Client: Which surface of the target does this nanobody cover? The target is a DUF2442 domain-containing protein.

Target sequence: MFPKITTAIPKPDYKLEIEFDNKIWKEFSVLPYLNYPVFQPLKDTSFFNKIIVKYDTVVWGKEEIIDFDPFTLWTESTEISKKSATT

Starting nanobody: EVQLVESGGRLVRTGGSLRLSCAASGLTFGPPAMSWFRQAPGKEREVVADILVSSGYTWHADFVKGRFTISRDNAKNTVYLQMNSLKPEDTAVYYCARLVLEGGEPSLHWGQGTQVTVSS

Here is the predicted structure of the unmutated complex.
Amino acid sequence: MFPKITTAIPKPDYKLEIEFDNKIWKEFSVLPYLNYPVFQPLKDTSFFNKIIVKYDTVVWGKEEIIDFDPFTLWTESTEISKKSATT
Amino acid sequence: EVQLVESGGRLVRTGGSLRLSCAASGLTFGPPAMSWFRQAPGKEREVVADILVSSGYTWHADFVKGRFTISRDNAKNTVYLQMNSLKPEDTAVYYCARLVLEGGEPSLHWGQGTQVTVSS
């Protein structure tokens, strides 16, 4: 029983800003996972930036082959103050 | 507290087959990926295969492609390594591992390892 992902924004240095359905924003670092060969395609920033939210998680790739466990995204992310856009 | 328990390592002849198991206990949800590593006598630990827990996508090192297959049973929180066409060079301690962040730093959690010995 944990909040579901609604938004994911790729940021520099292999970071994601993730909004959950309880309106909390968290920052998740992908960098430690790049040491695993299965995650190595994410090193390409063009590929990393083509993130989508699907199946209550984040996915990459044409066949949606690279993803993260949603619980990991909730528990290993750090809550951030997401200031509204300067509009 | 998460515990990784490997099993299935034993002595087997060249050309034989073996299945290793790694059961994860202590948490309801698994890590994003689990891996098998091996360490042969006098060598550094090396990655053999990875699996993504959610999608089931796998990666295998070139030296085992076509011979070893990683798989997962999500209902049992267990990862397997099916090892076919075994060679003496496959003799090693095989470790199950998962990557976790501890205080924002990456850390590998290892099992105790299971010995695989392949005789000629």

Consultant: It covers a patch of helices, loops and strand, where aromatic and aliphatic side chains lie beside acidic ones. All structures and binding outcomes here are computed, not measured. Numbering runs sequentially along each chain, without an antibody scheme.

Client: What does L101Y do in CDR3?

Consultant: It is predicted to be neutral. The binder's Leu101 touches only the target's Glu76. Tyrosine hydrogen-bonds to that residue and also reaches target Tyr33 and Thr72, but the added contacts bring no clear advantage. The starting design remains the current lead.

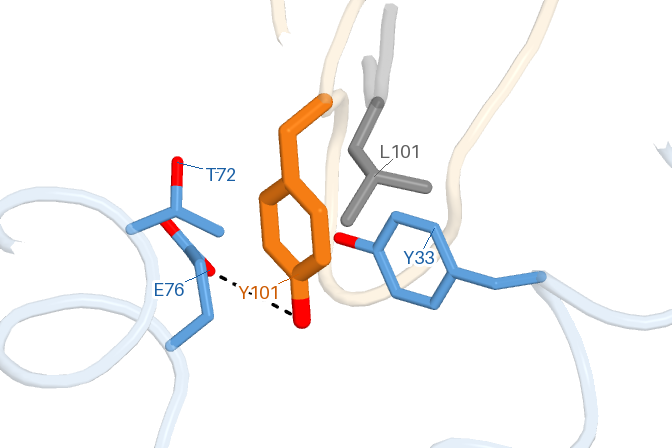
L101Y beside target Tyr33, Thr72 and Glu76, with the old side chain gray, the new one orange and target residues blue. The close-ups each come from a single predicted structure, whose polar contacts are dashed; a bond that most other predictions lack is treated as absent in the text.

Client: And D50I/S54R in CDR2?

Consultant: The modelled interaction gets stronger, and both replacements carry forward. Ile50 trades aspartate's hydrogen bond to the target's Val38 backbone for wider packing across Tyr36, Pro37 and Val38. Where Ser54 only grazes target Asp67, Arg54 forms a salt bridge and also meets target Tyr55. Charge pairing is a plausible benefit, though the two effects cannot be separated here.

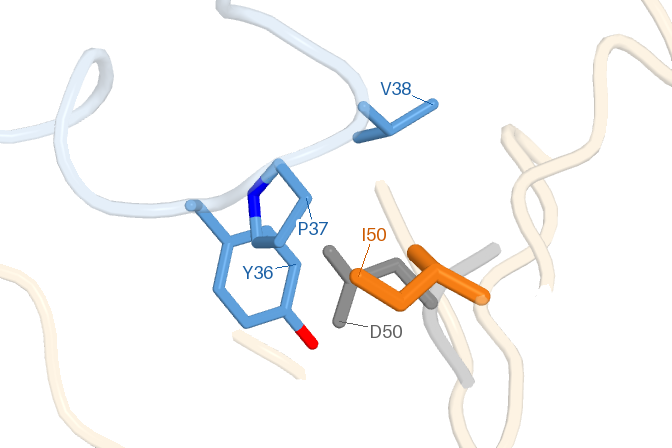
D50I with target Tyr36, Pro37 and Val38.

Client: How does P32S/P106S fare?

Consultant: It is predicted to be strongly deleterious. In the current lead, Pro32 of CDR1 rests against target Asp69, and Pro106 of CDR3 against the target's own Pro32 and Tyr33. The variant cannot be placed reliably, so its contacts are unknown. Losing two rigid, nonpolar rings may loosen the loops.

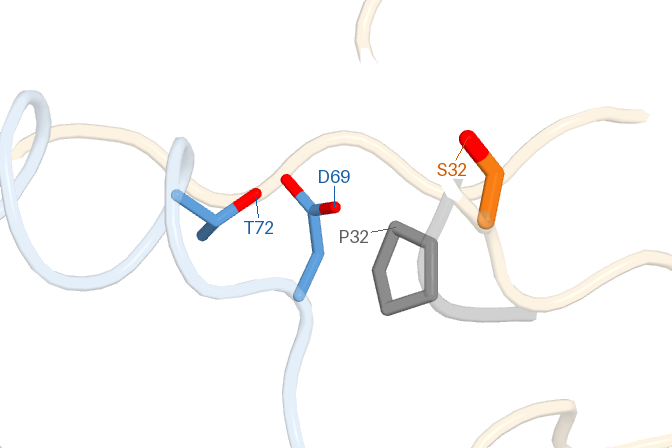
P32S overlaid on the earlier pose, near target Asp69 and Thr72.

Client: What about A33M/L101H?

Consultant: This pair is predicted to be beneficial and joins the current lead. In CDR1, Ala33 hardly reaches target Tyr36, whereas the longer methionine lies against it. His101 keeps leucine's contacts with target Tyr33 and Glu76, adds Phe28 and Thr72, and hydrogen-bonds to Tyr33. Either replacement, or both, may fill the interface better.

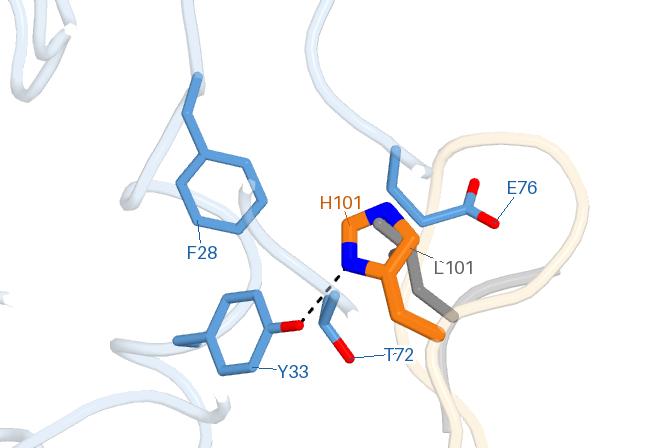
L101H among target Phe28, Tyr33, Thr72 and Glu76.

Client: What happens with S107Y in CDR3?

Consultant: The modelled interaction strengthens, so Tyr107 stays. Its own contacts do not explain this: serine brushes target Tyr36, and tyrosine has no consistent partner. Elsewhere, the binder's Gly103 backbone gains a hydrogen bond to target Glu76, while binder Pro106 leaves Tyr36. The effect may come through the loop's shape.

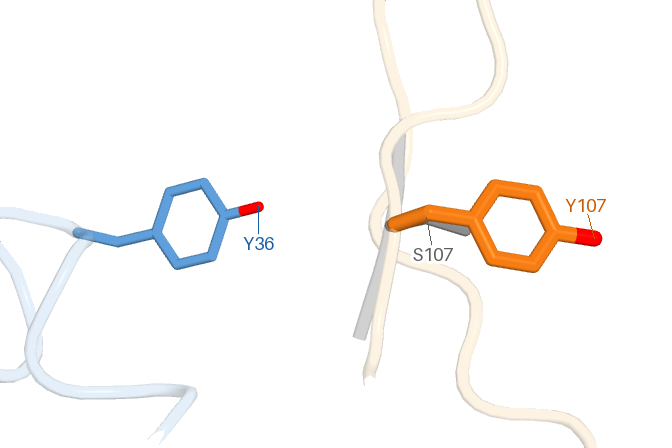
S107Y shown with target Tyr36.

Client: And next door, P106L?

Consultant: It is predicted to be beneficial and is carried forward. Leucine covers the same target residues as proline, Pro32 and Tyr33. The binder's Gly104 backbone now also hydrogen-bonds to target Glu76, and binder Met33 gains contact with target Val38 as Trp59 of CDR2 loses it. Leucine perhaps lets the loop settle while preserving nonpolar contact.

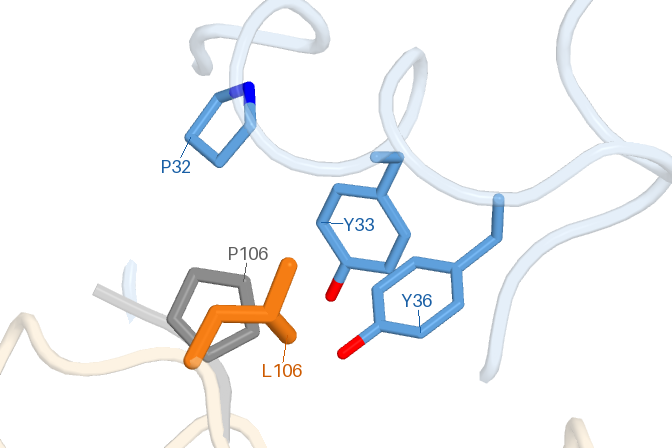
P106L with target Pro32, Tyr33 and Tyr36.

Client: How does R54G/H101L compare?

Consultant: The modelled interaction gets much weaker. Gly54 makes a backbone hydrogen bond to target Asp67 in place of the salt bridge. Leu101 retains histidine's packing partners and adds target Pro32, but cannot hydrogen-bond to Tyr33. The binder's Met33 also moves from target Tyr36 and Val38 to Phe39. This variant alone cannot apportion the loss.

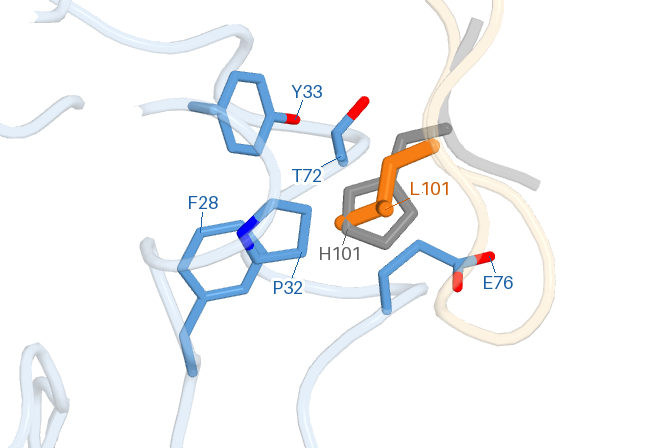
H101L with target Phe28, Pro32, Tyr33, Thr72 and Glu76.

Client: What does L106R do?

Consultant: It is predicted to be strongly deleterious. Arginine keeps target Pro32 and gains a salt bridge to Glu76, but gives up leucine's contact with Tyr33. The binder's His101 also loses target Phe28 and its hydrogen bond to Tyr33. A new charge pair apparently cannot make up for disturbing this aromatic patch.

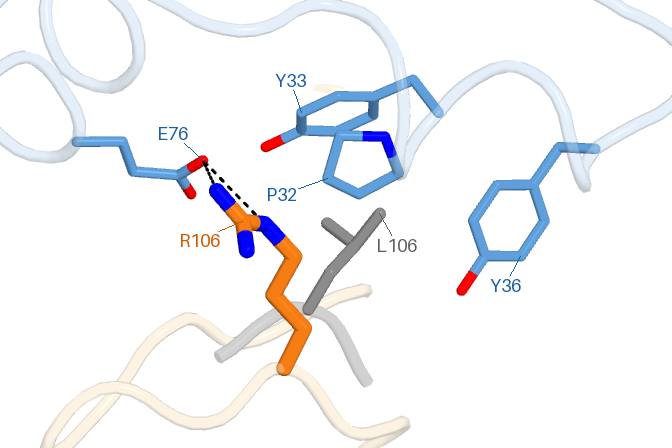
L106R with target Pro32, Tyr33, Tyr36 and Glu76.

Client: And W59E in CDR2?

Consultant: The modelled interaction weakens. Tryptophan lies against target Pro37, while glutamate merely skims Val38, and the binder's Ile50 loses Pro37 too. A broad ring probably suits this nonpolar stretch better than a carboxylate, which prefers to stay in water.

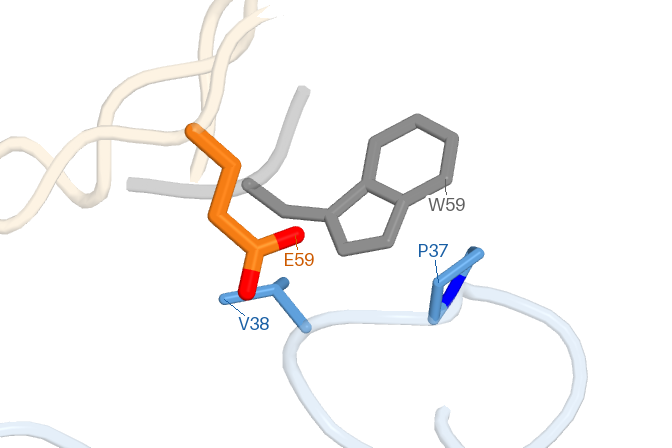
W59E beside target Pro37 and Val38.

Client: What comes of R54S/H101F?

Consultant: A much weaker modelled interaction. Ser54 loses the salt bridge and scarcely reaches target Asp67. Phe101 meets the same target residues as histidine, without the hydrogen bond to Tyr33. Both this variant and R54G/H101L remove Arg54 and fare badly, though each also alters binder position 101.

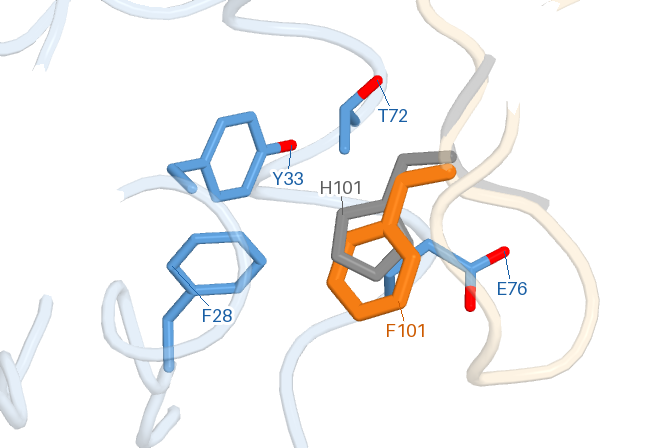
H101F among target Phe28, Tyr33, Thr72 and Glu76.

Client: How about L52P/Y57F, both in CDR2?

Consultant: The pair is predicted to be deleterious. In the current lead, Leu52 covers target Val38, Phe39 and Ile66, and Tyr57 covers Val38, Ile65 and Ile66. The variant's pose shifts, leaving Pro52 on target Ile65 and Phe57 against the acidic Glu63 and Glu64. Proline may distort CDR2 and draw it off the hydrophobic patch, but its effect is not isolated.

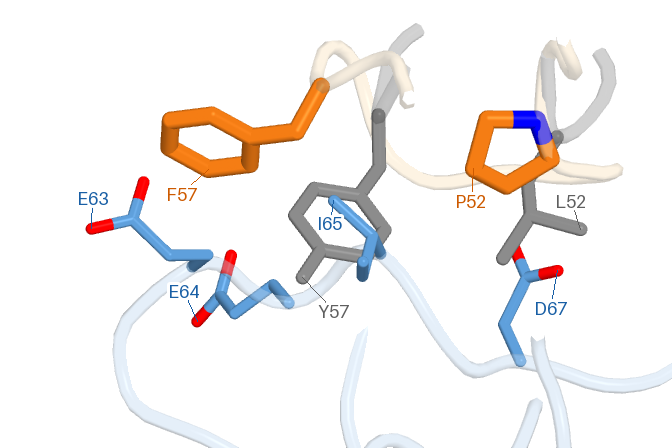
L52P/Y57F with target Glu63, Glu64, Ile65 and Asp67, the old binder overlaid on the new pose.

Client: And L52W by itself?

Consultant: The modelled interaction becomes far weaker. The nanobody adopts a different pose, with Trp52 away from leucine's hydrophobic partners and against target Thr57, Asp67, Asp69 and Pro70, hydrogen-bonding to Asp67. The indole is probably too bulky for the space leucine occupies.

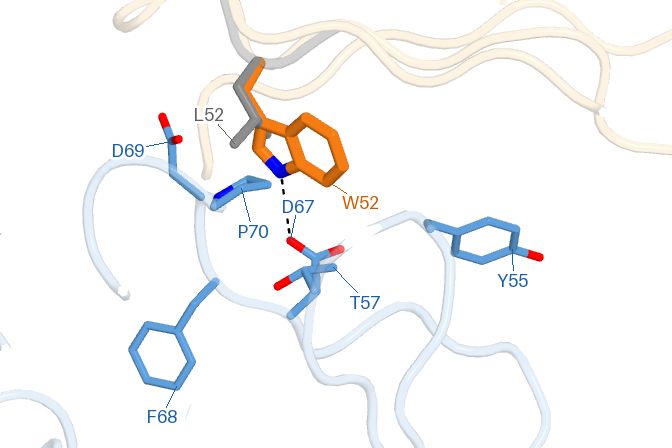
L52W with target Tyr55, Thr57, Asp67, Phe68, Asp69 and Pro70, the old binder overlaid on the new pose.

Client: What about Y57F/H101L?

Consultant: It is predicted to be neutral, and the current lead stands. Both new side chains keep their predecessors' packing partners, though the hydrogen bond to target Tyr33 disappears. Unless the replacements offset each other, neither that bond nor the binder's Tyr57 hydroxyl matters much. This points to losing arginine as the likelier problem in R54G/H101L.

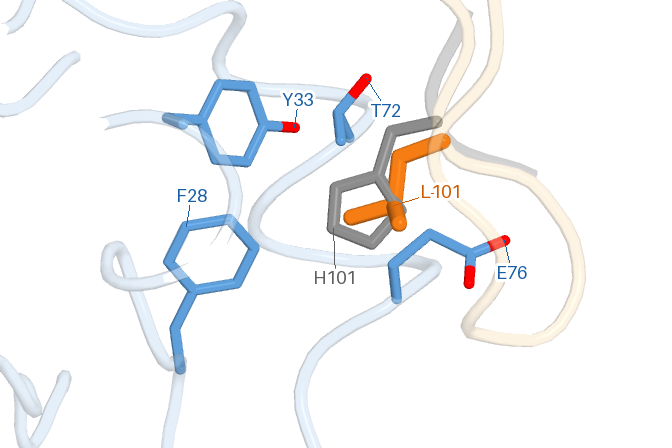
H101L with target Phe28, Tyr33, Thr72 and Glu76.

Client: How does F29Y/H101V do?

Consultant: This variant is predicted to be strongly deleterious. In CDR1, Tyr29 sits against target Phe2 and Phe71 just as phenylalanine does. Val101 still touches target Tyr33, Thr72 and Glu76, but loses Phe28 and the hydrogen bond. The contacts cast more suspicion on valine, without settling the matter.

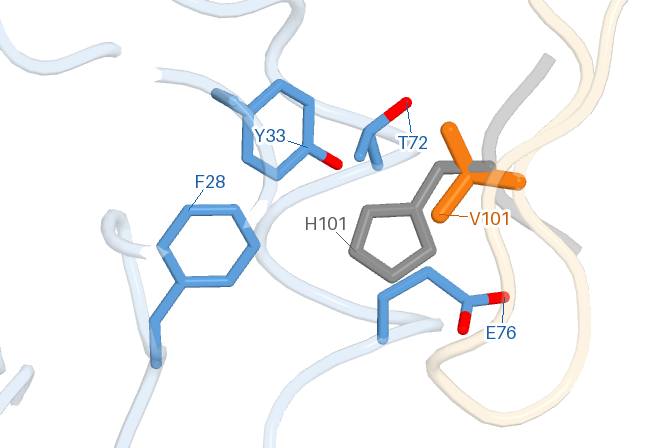
H101V near target Phe28, Tyr33, Thr72 and Glu76.

Client: What is the effect of Y57F/L106Y?

Consultant: The modelled interaction gets weaker. Phe57 keeps tyrosine's contacts with target Val38, Ile65 and Ile66. Tyr106 covers target Pro32 and Tyr33 as leucine does, and adds a hydrogen bond to Glu76, but the binder's His101 loses target Phe28. Since Y57F is tolerated alongside H101L, the larger ring at position 106 is the likelier cause, perhaps through crowding.

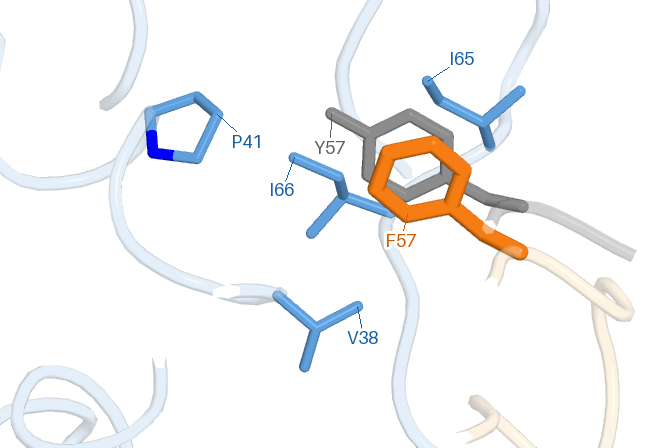
Y57F with target Val38, Pro41, Ile65 and Ile66.

Client: And H101V alone?

Consultant: It is predicted to be strongly deleterious, so valine suffices for a large loss. Of histidine's partners it keeps only target Tyr33 and Glu76, with no hydrogen bond, and binder Met33 loses target Val38. Since leucine also lacks that bond yet is tolerated alongside Y57F, valine's short, branched shape is probably to blame.

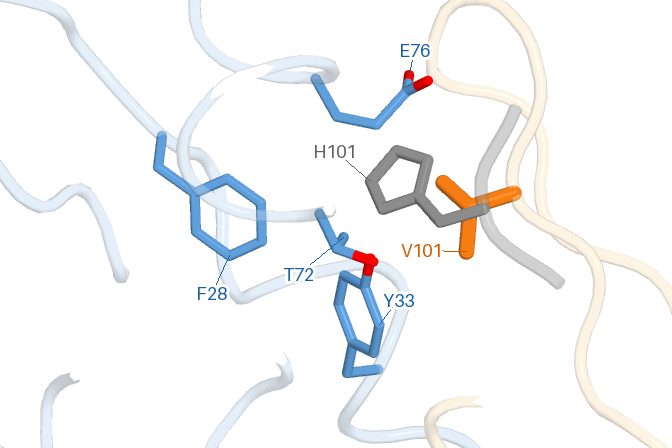
The single replacement H101V with target Phe28, Tyr33, Thr72 and Glu76.

Client: What does I50D/S55T do in CDR2?

Consultant: It is predicted to be beneficial, and both replacements are kept. Asp50, the starting residue, gives up target Pro37 but restores the hydrogen bond to the Val38 backbone. Like serine, Thr55 rests against target Ile65 and hydrogen-bonds to its backbone, and it also touches Asp67. The binder's Met33, Arg54 and Trp59 gain target Phe39, Pro70 and Val38, respectively. Neither replacement can take sole credit, but the result suggests that arginine drives the earlier D50I/S54R gain.

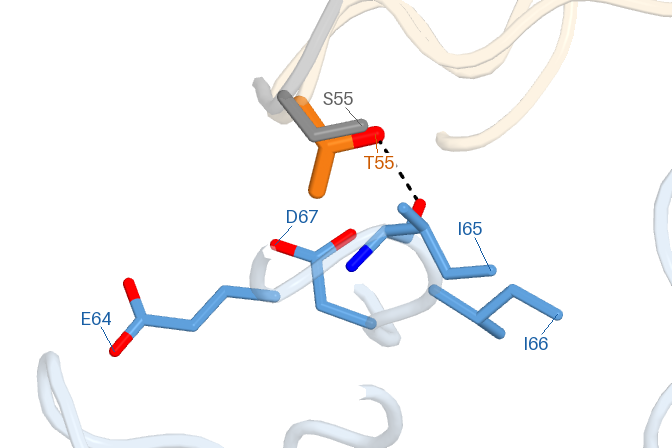
S55T beside target Glu64, Ile65, Ile66 and Asp67.

Client: Which design is best overall?

Consultant: That last variant, whose modelled interaction is far stronger than the starting design's, with a confidently predicted interface. Relative to the start, it carries A33M/S54R/S55T/L101H/P106L/S107Y.

Final nanobody: EVQLVESGGRLVRTGGSLRLSCAASGLTFGPPMMSWFRQAPGKEREVVADILVRTGYTWHADFVKGRFTISRDNAKNTVYLQMNSLKPEDTAVYYCARLVHEGGELYLHWGQGTQVTVSS

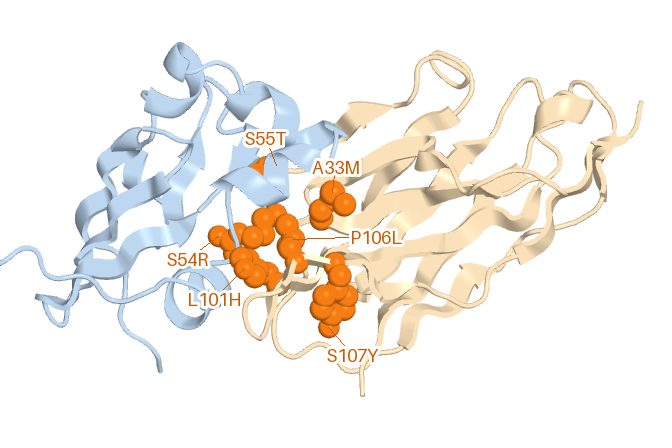
The whole final complex, with the target pale blue, the binder pale orange and side chains that differ from the start as orange spheres.

Client: So what does this target want from a binder?

Consultant: The predictions favor well-sized nonpolar side chains with a few polar anchors. In CDR2, that means Leu52 and aromatic rings at 57 and 59 over the target's hydrophobic patch around Val38, with Arg54 paired to target Asp67, and Asp50 and Thr55 bonding to the target's backbone. In CDR1, the favored design has Phe29 against target Phe2 and Phe71, and Met33 against target Tyr36, Val38 and Phe39.

In CDR3, they favor histidine, or perhaps leucine, at 101, reaching target Phe28, and leucine at 106 over target Pro32 and Tyr33. Tyr107 seems to help indirectly, while the loop's glycines bond to target Glu76. They argue against tryptophan at binder position 52, glutamate at 59, valine at 101 and arginine at 106. Paired replacements also cast doubt on proline at 52, tyrosine at 106, serines at 32 and 106, and giving up Arg54.